Q: What is the starting design, and how does it sit on its target?

A: It is a nanobody against an ACT domain-containing protein from a Gammaproteobacteria bacterium. All structures and binding outcomes here are computed, not measured.

Target: MVRYLIRLQDLPGTLSDITEAIGDAGGNIVEVSHQRMFSNLSVKDAGLYLTVKTRGASQSQDILQRLMGLSYETTLLQG

Starting nanobody: EVQLVESGGGLVQAGGSLRLSCVASGITVSTSELAWYRQPPGNERDWVATIYLEYTLYADSVKGRFTVSRDNAKNTLYLQMNSLEPEDTATYYCWDKATNIWGQGTLVTVSS

Computed backbone of the complex, before any changes:
Amino acid sequence: MVRYLIRLQDLPGTLSDITEAIGDAGGNIVEVSHQRMFSNLSVKDAGLYLTVKTRGASQSQDILQRLMGLSYETTLLQG
Amino acid sequence: EVQLVESGGGLVQAGGSLRLSCVASGITVSTSELAWYRQPPGNERDWVATIYLEYTLYADSVKGRFTVSRDNAKNTLYLQMNSLEPEDTATYYCWDKATNIWGQGTLVTVSS
């Protein structure tokens, strides 16, 4: 399993876009959670954490590129 | 034509519960990305909760106290609010992502 952190400037209205992009790439979303990011400069710093079951690193990277292709600032987390 | 109509607001004591409803027409609640927002008096509209298919998300300030759900047969979105505090006082709105349509809002006042 891998985790993605998507940093959002505007709060949710993106959940359907993100979940569809991951599903289209063959990922299986196991968990989705929202968390306010630590920043003393912006109240719009929020994080969407997604735990995704993937077949391997190649698919995990493909999902990352698809999310970034939708203009989401996305980080693939190692743990 | 898409319409969202909120109801269920009112005056409640701190620690109490309310259930808000958002009746939708022109969209299918079971397949829509829908959200609850709230606007405290004199403040900006804040996100509360989102539902899309089997996924639900909550703002940190309401996790564990609020539950979003829907009744597909009634085409209705719900917000169950428990353990209410005075800072939950706001006008609550439902919102549909696909159409960017807002309801008219329902006022919740939580007294201490």

Numbering is sequential along each chain, not by an antibody scheme. The binder's E33, in CDR1, meets the start of a target helix. CDR2 spans that helix and the neighboring strands, while CDR3 and framework residues gather around the target's P12–G13 loop. Below, mutated residues are the binder's, and those they touch are the target's.

Q: The first variant combines L57->Y and K97->F. L57 packs against L15, V32, S33, H34 and L48; K97 touches G13 and forms a salt bridge with D17. Is it predicted to outperform the start?

A: No, it falls far behind, with no reliable pose. Tyrosine may crowd leucine's site, and phenylalanine cannot form the salt bridge, but their effects are not separated.

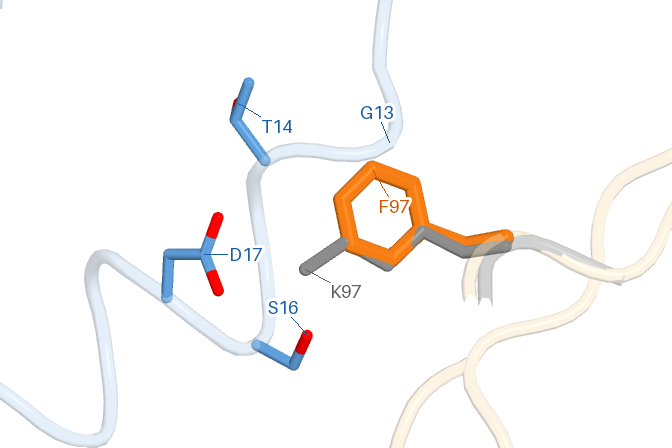
K97->F overlaid on the earlier pose near target G13, S16 and D17, with the old side chain gray, the new one orange and the target blue. Here and below, any dashes link polar atoms that lie close in one sampled model; only those that persist from model to model count as bonds in the text.

Q: Y52 lies against L15 and S16 and hydrogen-bonds to E20. Should Y52->S be considered a downgrade?

A: Yes, a large predicted downgrade, with no dependable placement. Serine keeps a hydroxyl but probably lacks the reach and surface to cover the helix.

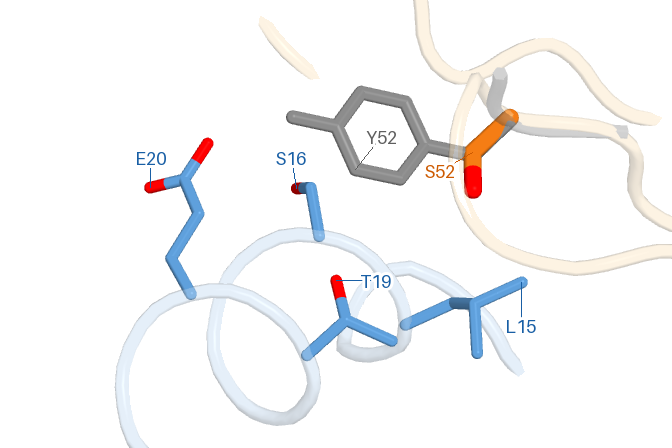
Y52->S overlaid on the earlier pose near target L15, S16 and E20.

Q: T50, in CDR2, only grazes P12 and L15. Does predicted binding get worse or better with T50->V?

A: Better, and this becomes the best design so far. Valine packs against both, and the binder's Y37, Y52 and Y55 gain packing on P12, E20 and L15, respectively. Replacing a hydroxyl with a methyl likely suits this nonpolar patch.

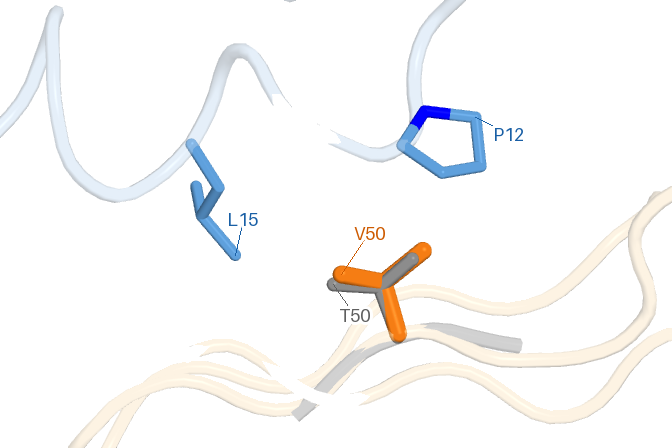
T50->V beside target P12 and L15.

Q: E33 nestles against G13, L15 and S16, hydrogen-bonding to their backbone and to the S16 side chain. Is E33->K a gain, a loss or neutral?

A: A large predicted loss, without a credible pose. A helix's first turn exposes backbone NH groups and favors negative charge, so lysine is probably a mismatch.

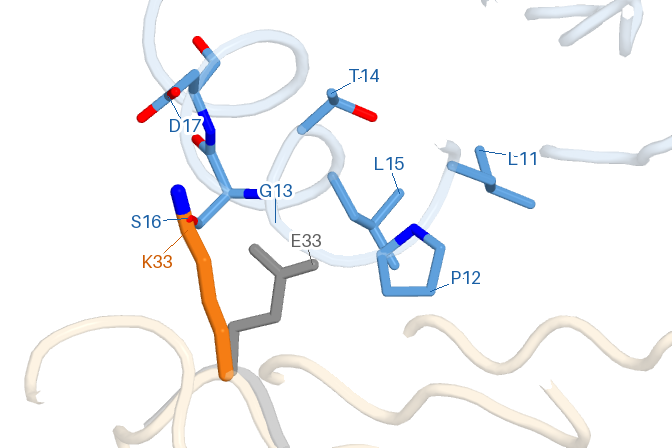
E33->K overlaid on the earlier pose near target G13, L15 and S16.

Q: Y58 hydrogen-bonds to H34 through its backbone. Might Y58->W bind more poorly?

A: No, predicted binding is similar, and the mutation is not kept. The bond survives, presumably because it does not depend on the side chain.

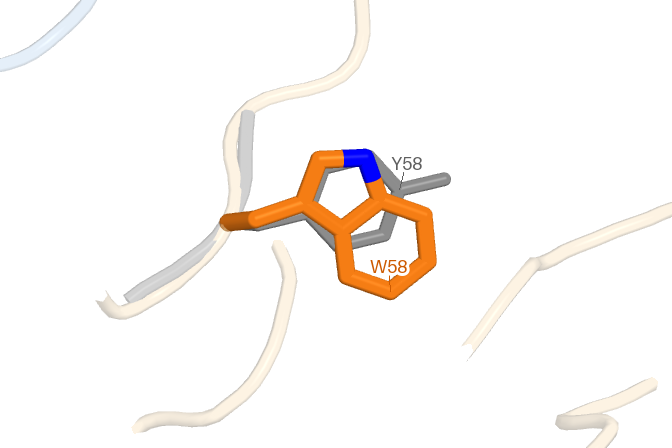
Y58->W, with no target residue close enough to be drawn.

Q: Y55 covers L15, T19, I29 and V32, while L57 now touches L11, L15, V32, S33 and L48. Does Y55->W with L57->D outperform the best design so far?

A: No, it is predicted to do far worse, and its placement is uncertain. Aspartate would put a charge among greasy side chains, and tryptophan may be too bulky. Either could be responsible.

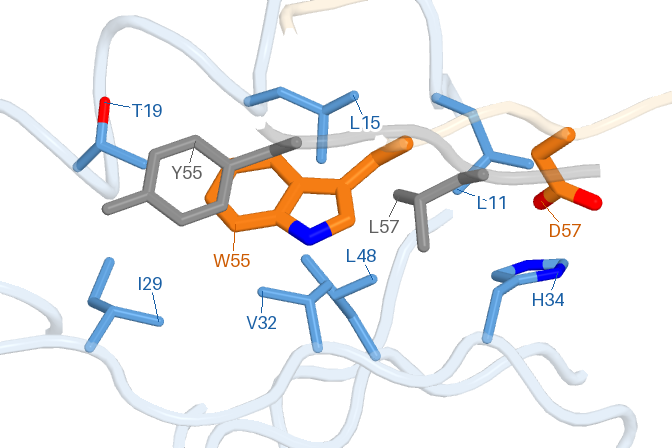
Y55->W and L57->D near target L11, L15, T19, I29, V32 and L48.

Q: L53, in CDR2, makes no steady contact. Is L53->H a downgrade?

A: No, it is essentially a lateral move in the predictions and is not adopted. Histidine just brushes E20, apparently too lightly to matter.

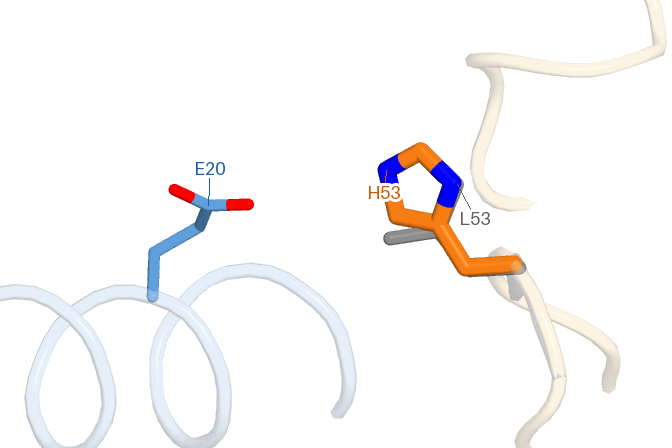
L53->H near target E20.

Q: Back at E33, with its hydrogen bonds to G13, L15 and S16, is binding worse or better with E33->Q?

A: Far worse, by prediction, and no convincing pose emerges. Glutamine has nearly the same shape, which suggests the site needs the negative charge or both acceptor oxygens.

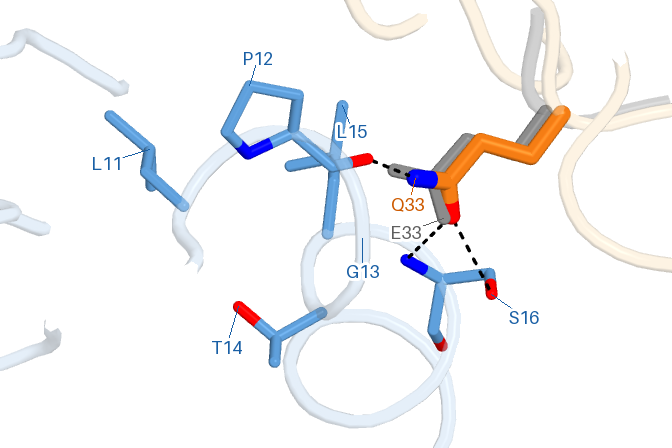
E33->Q near target G13, L15 and S16.

Q: Y52 now packs along L15, S16 and E20, still hydrogen-bonding to E20. Is Y52->L a gain, a loss or neutral?

A: A large computed loss, with no trustworthy pose. Neither serine's hydroxyl nor leucine's nonpolar bulk suffices. The site may need a broad ring, a far-reaching hydroxyl, or both.

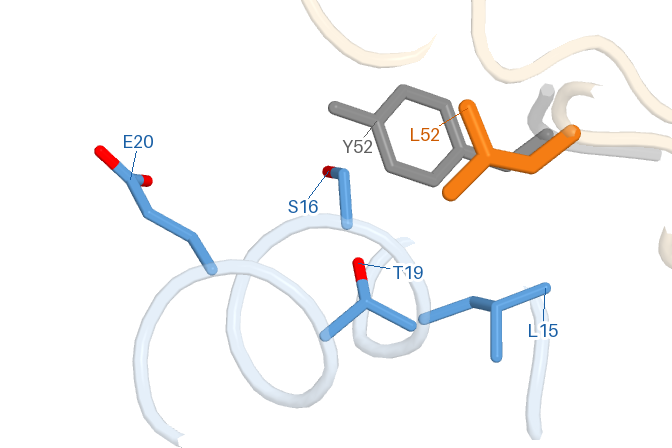
Y52->L near target L15, S16 and E20.

Q: V50 rests on P12 and L15. Might V50->R bind more poorly?

A: Yes, much poorer binding is expected, and the binder has no clear position. A long, charged side chain probably cannot fit this nonpolar spot.

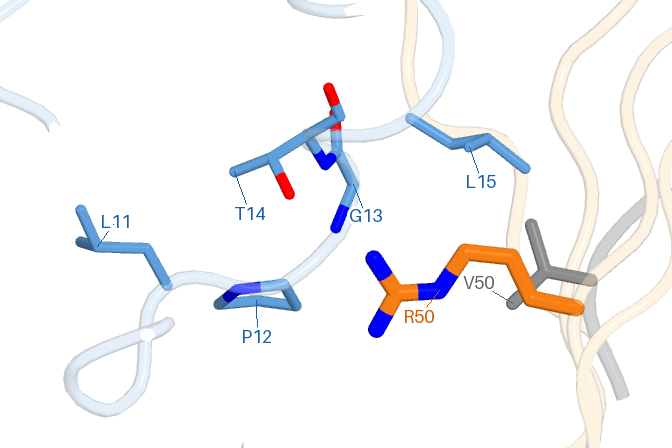
V50->R near target L11, P12 and L15.

Q: K97, in CDR3, touches G13, hydrogen-bonds to its backbone and to S16, and pairs with D17. Does K97->N outperform the best design so far?

A: No, predicted performance is on par, so lysine stays. Asparagine keeps only the G13 packing, while the binder's V50 loses L15 and its L57 loses L48. These losses do not explain the tie, though the salt bridge appears dispensable.

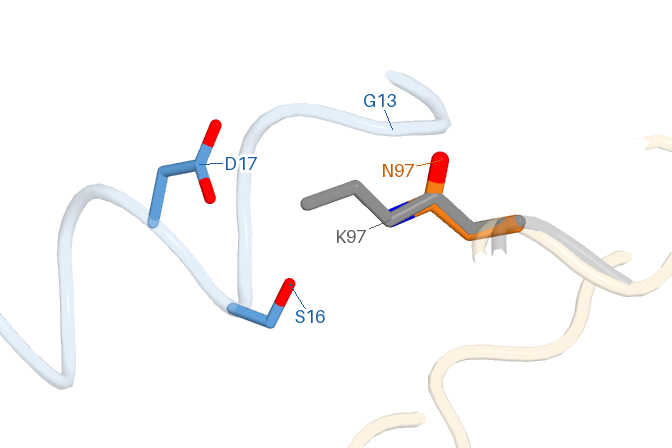
K97->N beside target G13, S16 and D17.

Q: Is V50->I, at that same contact with P12 and L15, a downgrade?

A: No, it is a predicted upgrade and becomes the best design so far. Isoleucine keeps both contacts and reaches L11. Its extra carbon likely fills spare room without adding polarity.

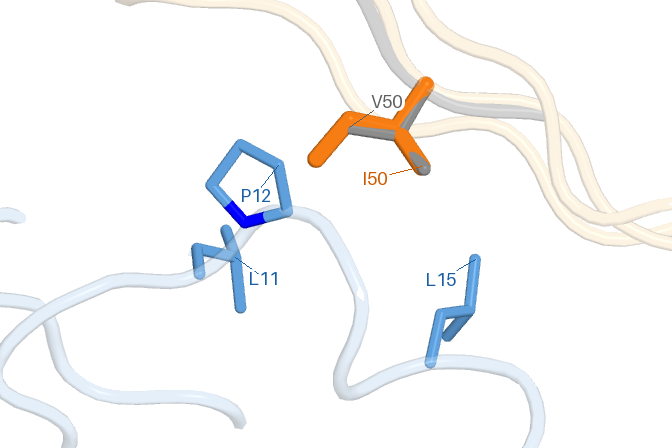
V50->I beside target L11, P12 and L15.

Q: E33 still hydrogen-bonds to G13, L15 and S16. Does binding get worse or better with E33->I?

A: It is predicted to get far worse, with no settled pose. Isoleucine's side chain cannot accept hydrogen bonds. Like lysine and glutamine, it lacks the carboxylate that this helix end seems to require.

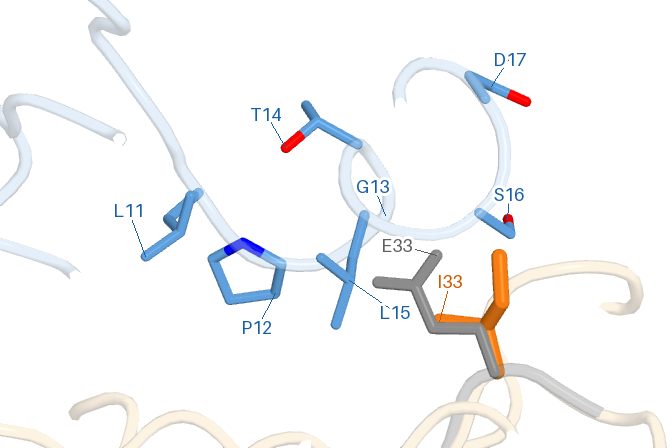
E33->I overlaid on the earlier pose near target G13, L15 and S16.

Q: L53 has no steady partner, and Y55 lies on L15, T19, I29 and V32. Is L53->K with Y55->F a gain, a loss or neutral?

A: A predicted gain, and both mutations carry forward. Lysine forms a salt bridge with E20, which histidine only skimmed. Phenylalanine keeps tyrosine's contacts and sheds a hydroxyl beside a mostly nonpolar surface. Either or both may help.

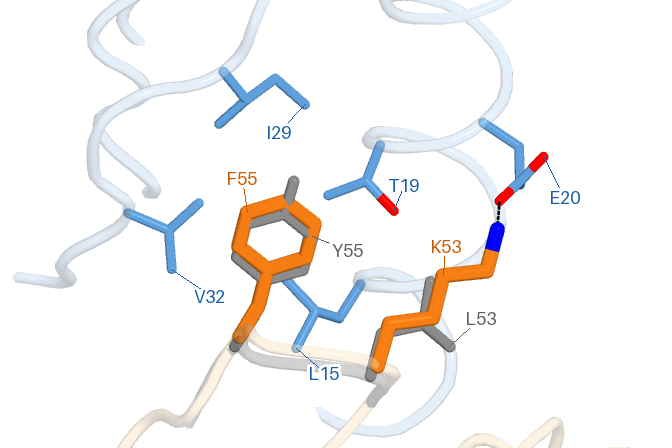
L53->K and Y55->F beside target L15, T19, E20, I29 and V32.

Q: I50 packs against L11, P12 and L15, and T56 only grazes V32. Might I50->V with T56->Y bind more poorly?

A: Yes, poorer binding is expected. Valine gives up L11, and tyrosine still hardly reaches V32. The earlier comparison of valine and isoleucine points to position 50, though tyrosine may contribute.

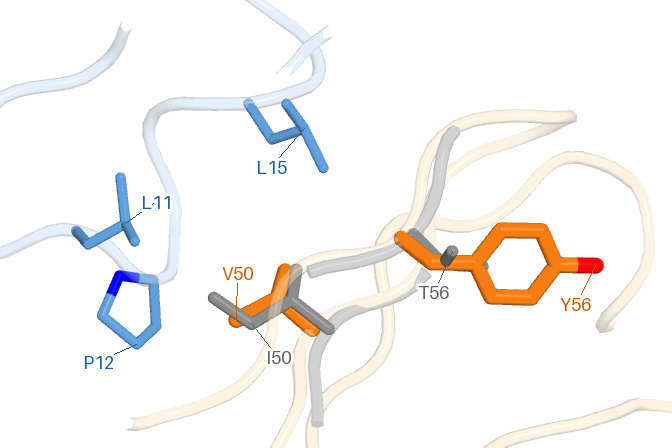
I50->V and T56->Y, with target L11, P12 and L15.

Q: Another variant pairs T56->Y, at the edge of V32, with L57->V, where leucine touches L11, L15, V32, S33 and L48. Does it outperform the best design so far?

A: No, it is predicted to underperform. Valine keeps L11 and L15 and picks up H34, but loses V32, S33 and L48, probably because it is shorter. Tyrosine again adds no real contact, and its own effect remains unknown.

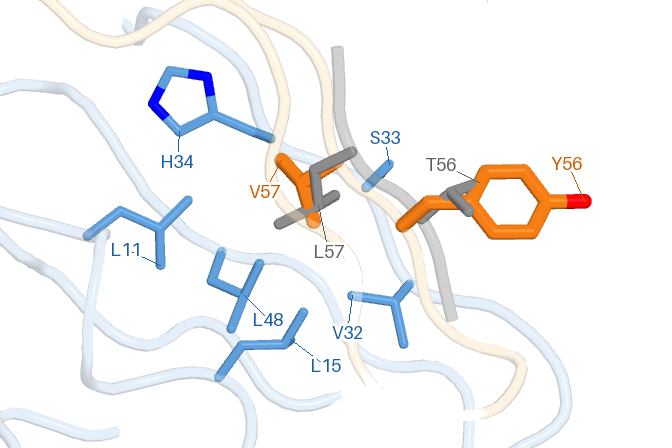
T56->Y and L57->V, with target L11, L15, V32, S33, H34 and L48.

Q: Which design is best overall?

A: The one carrying T50->I, L53->K and Y55->F. It is predicted to bind far better than the start, with moderate confidence in the modelled interface.

Final nanobody: EVQLVESGGGLVQAGGSLRLSCVASGITVSTSELAWYRQPPGNERDWVAIIYKEFTLYADSVKGRFTVSRDNAKNTLYLQMNSLEPEDTATYYCWDKATNIWGQGTLVTVSS

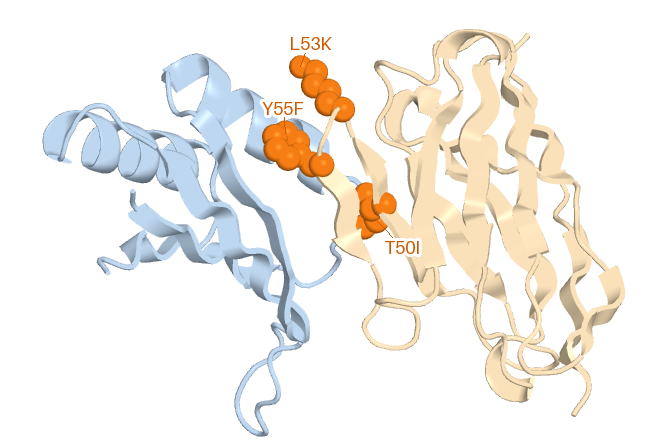
The final complex, with the target pale blue, the binder pale orange and the side chains that differ from the start as orange spheres.

Q: What does this target want from a binder?

A: The predictions favor glutamate at binder position 33, meeting the backbone at the helix start, and tyrosine at 52, lying along the helix and bonding to the target's E20. Every replacement tried at either position fares far worse.

They also favor well-fitted nonpolar side chains around the target's L15. At binder position 50, isoleucine beats valine, which beats threonine. Leucine at 57 reaches the strands, although its replacements appear only alongside other mutations. Phenylalanine at 55 and lysine at 53, facing the target's E20, are supported as a pair. The binder's Y37, W47 and W95 pack around the target's P12 but are untested, while 58 tolerates tryptophan and 97 asparagine.

The modelled results argue against removing the carboxylate at 33, shrinking 52 or putting a long, charged residue at 50. More tentatively, they discourage charge, extra bulk or a shorter side chain at 57.